Target, a DUF1653 domain-containing protein from Lishizhenia (possibly just one domain of it): MEHKVKDFPQYRRLFNGKSYYKITSSSEFVELQQVGEKWFCYQIKAAQYFEILRLNDMLETSDLYLEIPAQEYLTIEQQIAD

Starting antibody Fv: VH: QVQLQESGPGLVKPSETLSLTCTVSGGSIISSRSAWGWIRQPPGKGLEWIGSIFFDGSTNYNPSLKSRVTISVDTSKNQFSLKMNSMTAADTAVYYCAREVLNPVSPRININDFMLFYWGQGTLVTVSS VL: QSALTQPPSVSGAPGQRVAISCTGSSANIGPDYEVHWYQQLPRTAPKLLIYGNDYRRSGVPDRFSGSQSGTSASLVITGLQPEDEADYFCQSTDRNTANVVFGTGTKVTVL

Co-folded model of the target and the binder:
């Protein structure tokens, strides 16, 4: 039981509502981060061990990174100006 | 959800080596790519971080304890362990294992900002003749 | 600094406000070095209460709040309840060593 097949994409919201995540693989995610009244989009390929740790935390700590429906993420993504 | 349970002896004689194990359930230490820590609390006193181990096997130790502490991982048993040499009465404490989680709101320049998010129940270790 | 400084105890009657200070140095508390708070009920393990200075963990009542200014942080409990009687610890990360640093702990007594 040392590795699993995981269904991607998976969607998370930080409990405080200030970040949304689309996890696209075991090493890649998109973060939508609220700063003030604006939302910013970051695409992360987890190459450094801190990025890998953070991606794992998103998958494993469900009372911090809440599981959400894809539509909740997409609603925020659509608010972001190009 | 990750669950943690400490195991090991409750009584250790002075000068002997303490050996504790934390068993992780609801995840895998290696496949989880997580950080794990040991913390202790002498009776009636505060919390003292002992050290941490990361999924790549690297460790970070409290400088005051570093010379006599080793933290290790056994992935075949889904466990991580604490070994502390040369125990004295001052080492009598409740020992906790914990899952370390990165602060999700940390400023990006502080990349080592960990929170102790899940804790074991703790195990009392008494050092006595 | 090997520990963050907290008052040993504070007390209040039910419904009152208590505040717990946590004082460190520029190496471990500041805009880039946030403070986390743990509640330890009698004979139990600590549990994370507040993270990133002022974010409540899921399930924590909004009568708990935190703040940070300079090299100090504060945990405030308003509307104090008997079940809030516990030990409270702050924690940060040392800027220079990346070591986890706990506060000395504060016992809250509900009168």
């Amino acid at each position: 039981m040392e590795h699993k097949v995981k269904d991607f994409p998976q969607y998370r919201r930080l409990f405080n509502g200030k970040s949304y995540y689309k996890i696209t693989s075991s090493s890649e995610f998109v973060e939508l981060q609220q700063v003030g009244e604006k939302w910013f989009c970051y695409q992360i390929k987890a190459a450094q061990y801190f990025e890998i740790l953070r991606l794992n935390d998103m998958l494993e700590t469900s009372d911090l990174y809440l599981e959400i429906p894809a539509q909740e993420y997409l609603t925020i993504e659509q608010q972001i100006a190009d | 959800q990750v669950q943690l349970q400490e195991s090991g002896p409750g009584l250790v004689k002075p000068s002997e080596t303490l050996s504790l194990t934390c068993t992780v359930s609801g995840g895998s230490i290696i496949s989880s790519r997580s950080a794990w820590g040991w913390i202790r609390q002498p009776p009636g006193k505060g919390l003292e971080w002992i050290g941490s181990i990361f999924f790549d096997g690297s460790t970070n130790y409290n400088p005051s304890l570093k010379s006599r502490v080793t933290i290790s991982v056994d992935t075949s048993k889904n466990q991580f362990s604490l070994k502390m040499n040369s125990m004295t009465a001052a080492d009598t404490a409740v020992y906790y294992c914990a899952r370390e989680v990165l602060n999700p709101v940390s400023p990006r320049i502080n990349i080592n900002d960990f929170m102790l998010f899940y804790w074991g129940q703790g195990t009392l270790v008494t050092v006595s003749s | 600094q090997s520990a963050l400084t907290q008052p040993p105890s504070v007390s209040g009657a039910p419904g009152q406000r208590v505040a717990i200070s946590c004082t460190g140095s520029s190496a471990n508390i500041g805009p880039d070095y946030e403070v986390h708070w743990y509640q330890q009920l009698p004979r139990t393990a600590p549990k994370l209460l507040i993270y990133g200075n002022d974010y409540r963990r899921s399930g924590v009542p909004d009568r708990f709040s935190g703040s940070q200014s300079g090299t100090s942080a504060s945990l405030v409990i308003t509307g104090l309840q008997p079940e809030d009687e516990a030990d409270y610890f702050c924690q940060s990360t040392d800027r220079n060593t990346a070591n986890v640093v706990f506060g000395t702990g504060t016992k809250v007594t509900v009168l």

The site centred on a helical stretch of the target, with hydrophobic Tyr49, Phe50, Ile52 and Leu53 followed by polar Arg54, Asn56, Asp57 and Glu60. At the start, CDR-H1 and CDR-H2 met this helix, while CDR-H3 covered part of it and reached the loop carrying Thr61, Asp63 and Leu64. The light chain touched that loop and target Asn16. Numbering is sequential along each chain and follows no antibody scheme. All structures and binding effects here were computed, not measured, so they may be mistaken.

Each candidate was built on, and compared with, the best design so far, which I call the template. The first carried heavy-chain Y118P in CDR-H3, and its predicted effect was negative. The tyrosine had rested against target Thr61, and with proline the complex could not be modelled reliably. Losing the aromatic ring or constraining the backbone could have been responsible.

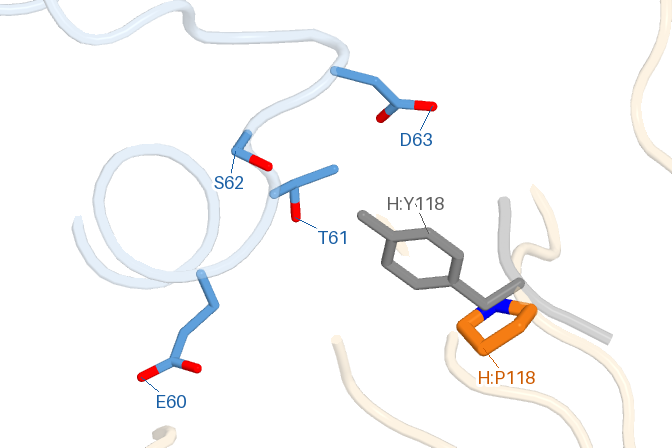
Heavy-chain Y118P near target Glu60, Thr61, Ser62 and Asp63, with the old side chain gray, the new one orange and target residues blue. Only one of the repeated predictions is pictured each time, with dashes for its possible hydrogen bonds; only those that persist from model to model count as bonds in the text.

Light-chain S58G in CDR-L2 had a roughly neutral predicted effect. The serine had grazed target Asp63, and the glycine grazed Phe15 instead, so there was probably little to lose. Heavy-chain Asp56 picked up a contact with target Tyr49, but the template stayed as it was.

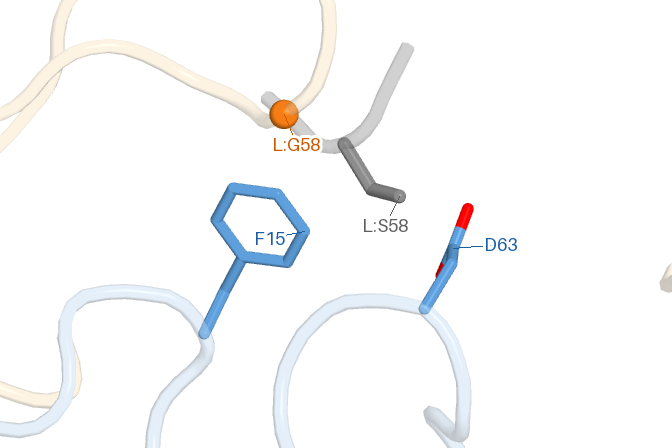
Light-chain S58G with target Phe15 and Asp63.

The prediction for heavy-chain S31L in CDR-H1 was also about neutral. Serine had only brushed target Asn56, and leucine found no lasting partner for its hydrophobic side chain. Heavy-chain Ser32 gained a hydrogen bond to target Glu60, while heavy-chain Asn112 lost contact with target Phe50. The swap was not kept.

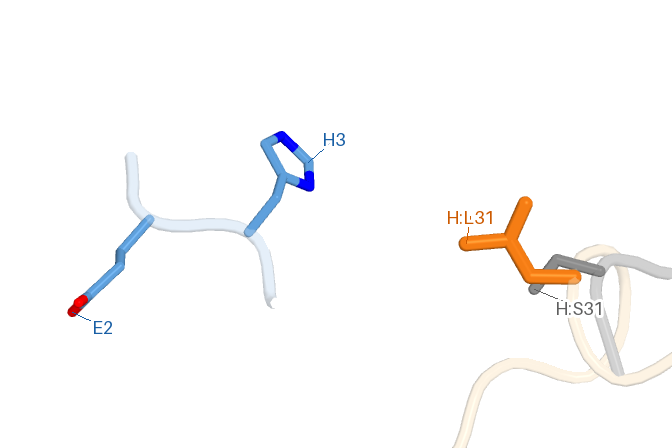
Heavy-chain S31L with target Glu2 and His3.

Heavy-chain N112P in CDR-H3 had a large positive predicted effect and became the template. Both residues lay against target Phe50, but proline offers an aromatic ring a nonpolar surface and may also have steadied the loop. Elsewhere, heavy-chain Asp56 gained packing and a hydrogen bond with target Tyr49, and heavy-chain Arg99 bonded to the backbone of target Glu60. In exchange, heavy-chain Arg33 left target Ile52, and light-chain Arg57 lost its salt bridge to target Asp63.

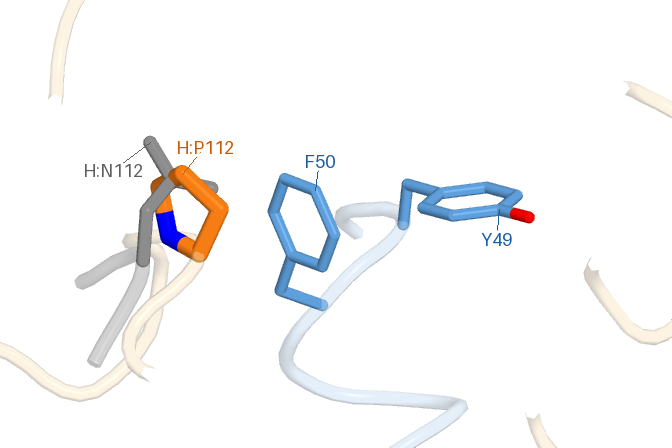
Heavy-chain N112P with target Phe50.

For heavy-chain L102I in CDR-H3, the predicted effect was negative. Either isomer sat against target Phe50, Leu53 and Arg54 and made a backbone hydrogen bond to Asp57, so the direct contacts did not explain it. Backbone bonds to target Arg54 did shift from heavy-chain Asn103 and Ile109 to Pro104, suggesting that branching nearer the backbone had nudged the loop.

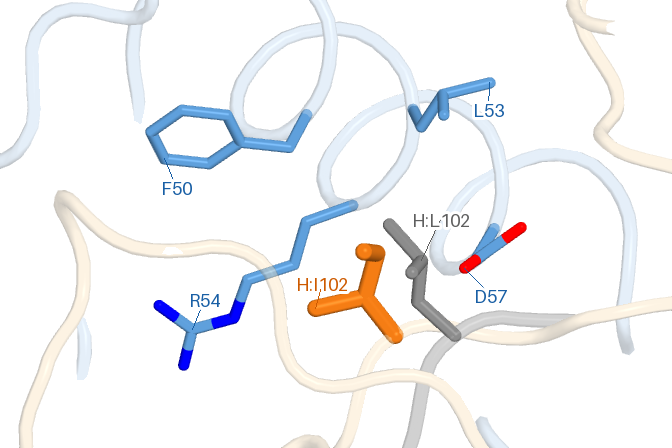
Heavy-chain L102I with target Phe50, Leu53, Arg54 and Asp57.

Heavy-chain N110D, further along CDR-H3, came out strongly negative in the prediction. The asparagine had nestled against target Gln48 and Glu51, hydrogen bonding to Gln48 and the Phe50 backbone. Aspartate kept no stable contact, and heavy-chain Ile109 lost its backbone bond to target Arg54. A carboxylate cannot donate hydrogen bonds as an amide does, and target Glu51 may also have repelled it.

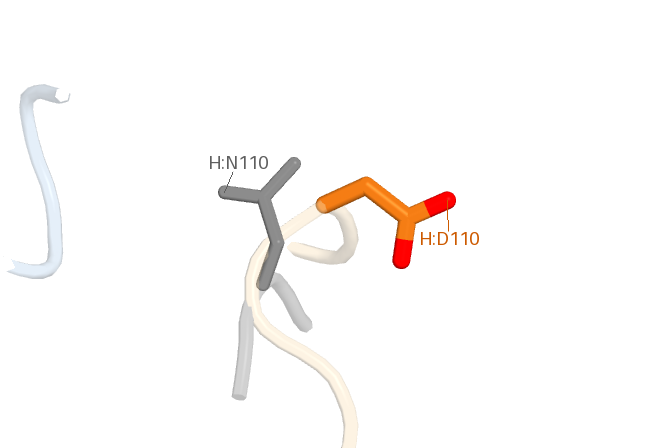
Heavy-chain N110D, with the old binder overlaid on the new pose.

A negative predicted effect followed from heavy-chain S106Q in CDR-H3. Both side chains only skimmed target Arg54, so the cost was probably indirect. The backbone bonds to Arg54 shifted as they had with L102I, and heavy-chain Asn110 lost its hydrogen bond to target Gln48. Gains elsewhere, including a bond from heavy-chain Ser34 to target Asn56, apparently did not compensate.

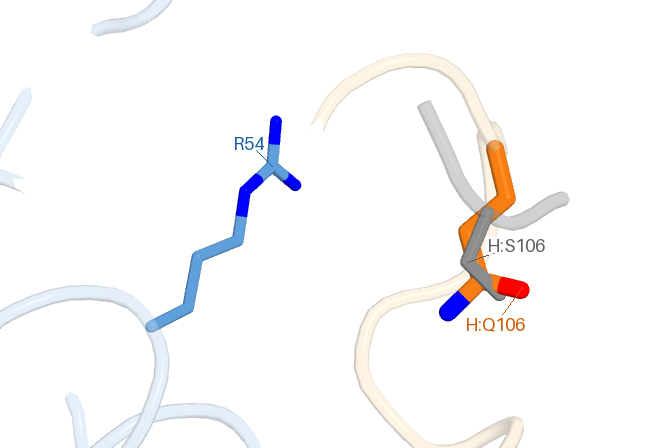
Heavy-chain S106Q with target Arg54.

With heavy-chain R99K at the base of CDR-H3, the predicted effect was negative. Arginine had formed salt bridges with target Asp57 and Glu60 and hydrogen bonds to Thr61 and the Glu60 backbone. Lysine hardly reached Glu60 and Thr61. Charge alone seemed insufficient, probably because arginine's broad guanidinium group can engage several acceptors more easily than an amine can.

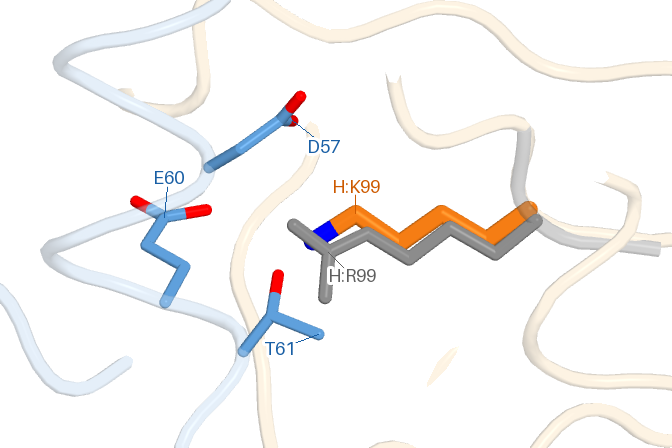
Heavy-chain R99K with target Asp57, Glu60 and Thr61.

Heavy-chain N110S had a large negative predicted effect. Serine made only glancing contact with target Gln48 and Phe50 and reproduced none of the asparagine's hydrogen bonds. Since a neutral replacement also fared badly, repulsion could not be the whole story at this position. The amide's reach and bonding pattern were the likelier requirement.

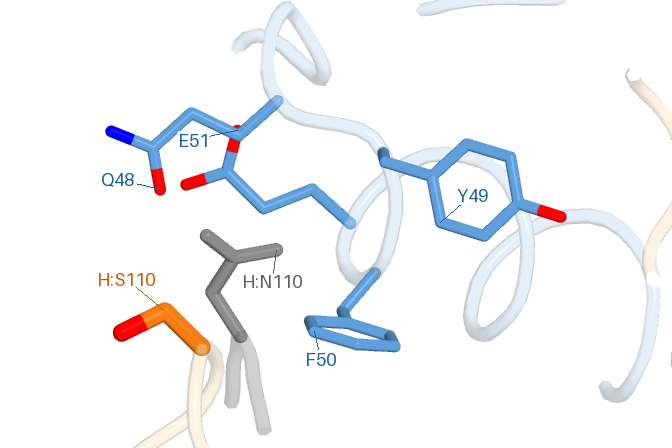
Heavy-chain N110S with target Gln48, Tyr49, Phe50 and Glu51.

For heavy-chain S34W in CDR-H1, the prediction was strongly negative. Serine's hydrogen bond to target Glu60 gave way to faint contacts with Leu53 and Asn56, and heavy-chain Arg99 lost its bonds to target Thr61 and the Glu60 backbone. The bulky indole may have disturbed this polar network without finding a pocket of its own.

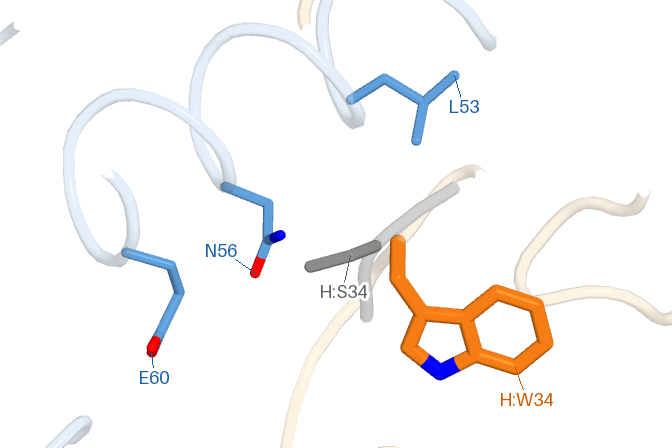
Heavy-chain S34W with target Leu53, Asn56 and Glu60.

Heavy-chain I109F in CDR-H3 gave a negative predicted effect. Isoleucine had fitted against target Ile44, Glu51 and Arg54, with a backbone hydrogen bond to Arg54, whereas phenylalanine retained only Glu51. Both are hydrophobic, so the compact, branched shape was probably what suited this spot.

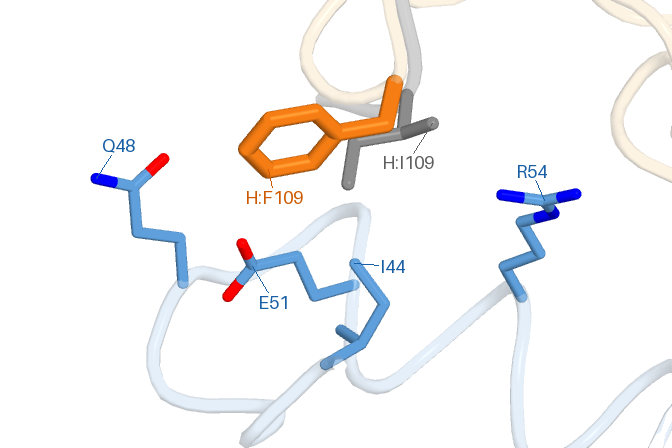
Heavy-chain I109F with target Ile44, Gln48, Glu51 and Arg54.

Light-chain R57Y in CDR-L2 had a positive predicted effect and joined N112P in the template. The arginine had been only loosely in touch with target Asp63, and its salt bridge had reappeared in several rejected candidates without rescuing them. Tyrosine lay against target Phe15 and hydrogen bonded to the Asp63 backbone. Light-chain Tyr51 moved from target Leu64 to Phe15, while light-chain Tyr55 left target Asn16. Aromatic packing around Phe15 seemed to be worth more than an intermittent charge pair.

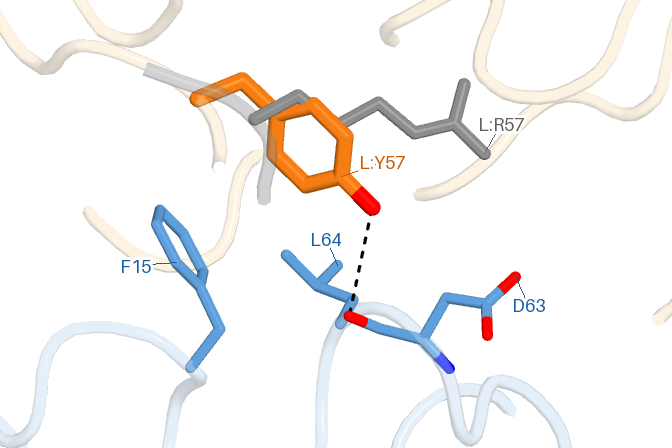
Light-chain R57Y with target Phe15, Asp63 and Leu64.

The next candidate combined heavy-chain S34L+F54R+L102I. Its predicted effect was positive, and all three swaps entered the template. Heavy-chain Ser34 had by then only grazed target Asp57, whereas leucine settled against Asn56 and Glu60, perhaps fitting where tryptophan had been too large. In CDR-H2, Phe54 had brushed target Tyr49 and Leu53, and the arginine brushed only Tyr49. Heavy-chain Ile102 kept the leucine's contacts.

Nearby, heavy-chain Phe55 gained contact with target Ile52 and a backbone bond to Tyr49, which heavy-chain Asp56 released. Heavy-chain Pro104 gained a backbone bond to target Arg54, and heavy-chain Arg99 lost its bond to the target Glu60 backbone. No single swap could be credited, and L102I had been negative alone on an earlier template.

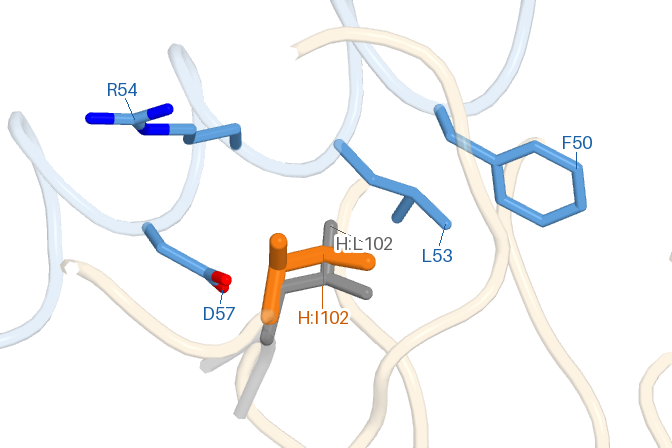
Heavy-chain L102I in the combined candidate, with target Phe50, Leu53, Arg54 and Asp57.

Light-chain Y51R, a framework swap, had a strongly negative predicted effect. The tyrosine had leaned on target Phe15 and hydrogen bonded to Asn16. With arginine there was no trustworthy model of the complex, so disruption of that aromatic patch was only a plausible explanation.

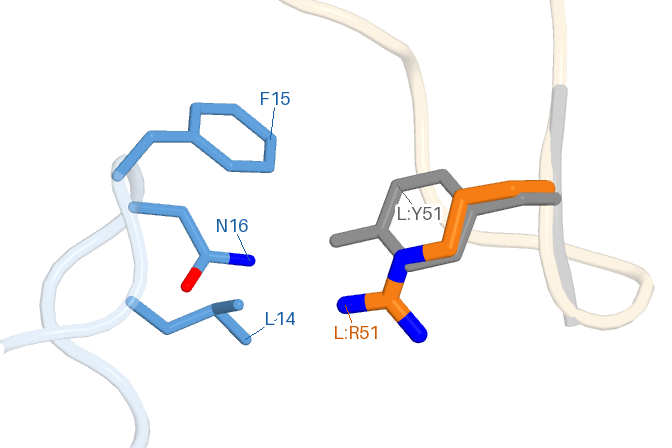
Light-chain Y51R overlaid on the earlier design's pose, with target Leu14, Phe15 and Asn16.

Heavy-chain F55G in CDR-H2 was predicted to be about neutral and was not kept. Phenylalanine had covered target Tyr49, Ile52 and Leu53 and made a backbone bond to Tyr49, while glycine scarcely met Tyr49 and Leu53. Heavy-chain Asn110 also lost its bond to the target Phe50 backbone. The contacts did not explain why these losses cost so little.

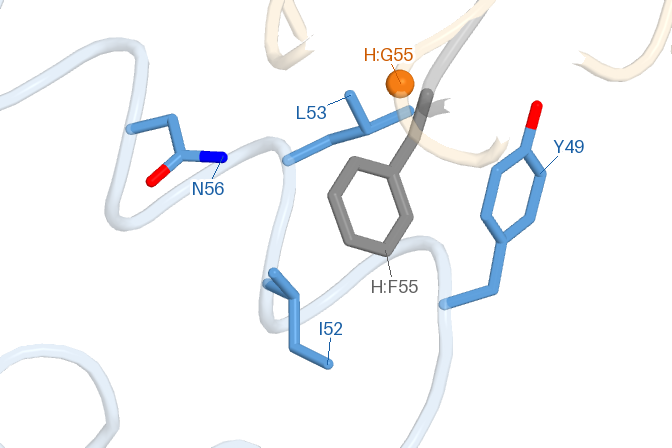
Heavy-chain F55G with target Tyr49, Ile52, Leu53 and Asn56.

The best design overall carried heavy-chain S34L+F54R+L102I+N112P and light-chain R57Y. Relative to the start, the predicted effect was large and positive, and the interface was modelled with confidence.

Final sequence: VH: QVQLQESGPGLVKPSETLSLTCTVSGGSIISSRLAWGWIRQPPGKGLEWIGSIRFDGSTNYNPSLKSRVTISVDTSKNQFSLKMNSMTAADTAVYYCAREVINPVSPRINIPDFMLFYWGQGTLVTVSS VL: QSALTQPPSVSGAPGQRVAISCTGSSANIGPDYEVHWYQQLPRTAPKLLIYGNDYRYSGVPDRFSGSQSGTSASLVITGLQPEDEADYFCQSTDRNTANVVFGTGTKVTVL

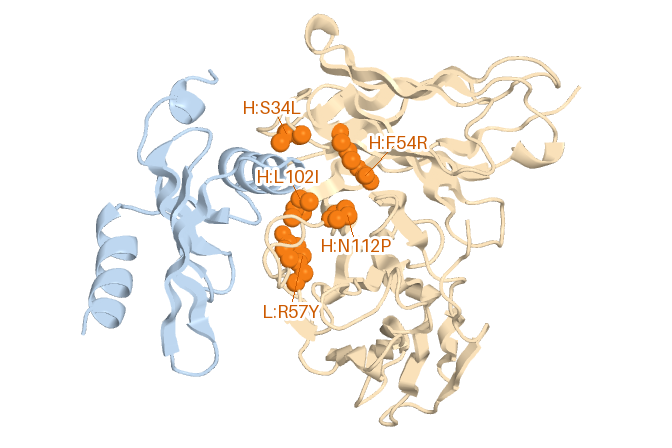
The final complex, with the target pale blue, the binder pale orange and side chains that differ from the start as orange spheres.

Against this target, the predictions favored a CDR-H3 closely fitted to the helix. On the heavy chain, that meant proline at 112 against target Phe50, an asparagine amide at 110 for target Gln48 and the nearby backbone, a branched aliphatic residue at 109, and arginine at 99 for the acidic patch around target Asp57. Heavy-chain 102 held an aliphatic side chain against target Phe50 and Leu53, with leucine preferred in the isolated comparison. Heavy-chain Leu34 and Arg54 had support only as part of a combination, and the ring of heavy-chain Phe55 appeared dispensable. On the light chain, the predictions favored tyrosines at 51 and 57 around target Phe15.

They disfavored tryptophan at heavy-chain 34, glutamine at 106, phenylalanine at 109 and proline at 118, along with arginine at light-chain 51. They also went against seemingly mild swaps that removed a hydrogen-bond network: lysine at heavy-chain 99 and, most sharply, aspartate or serine at heavy-chain 110.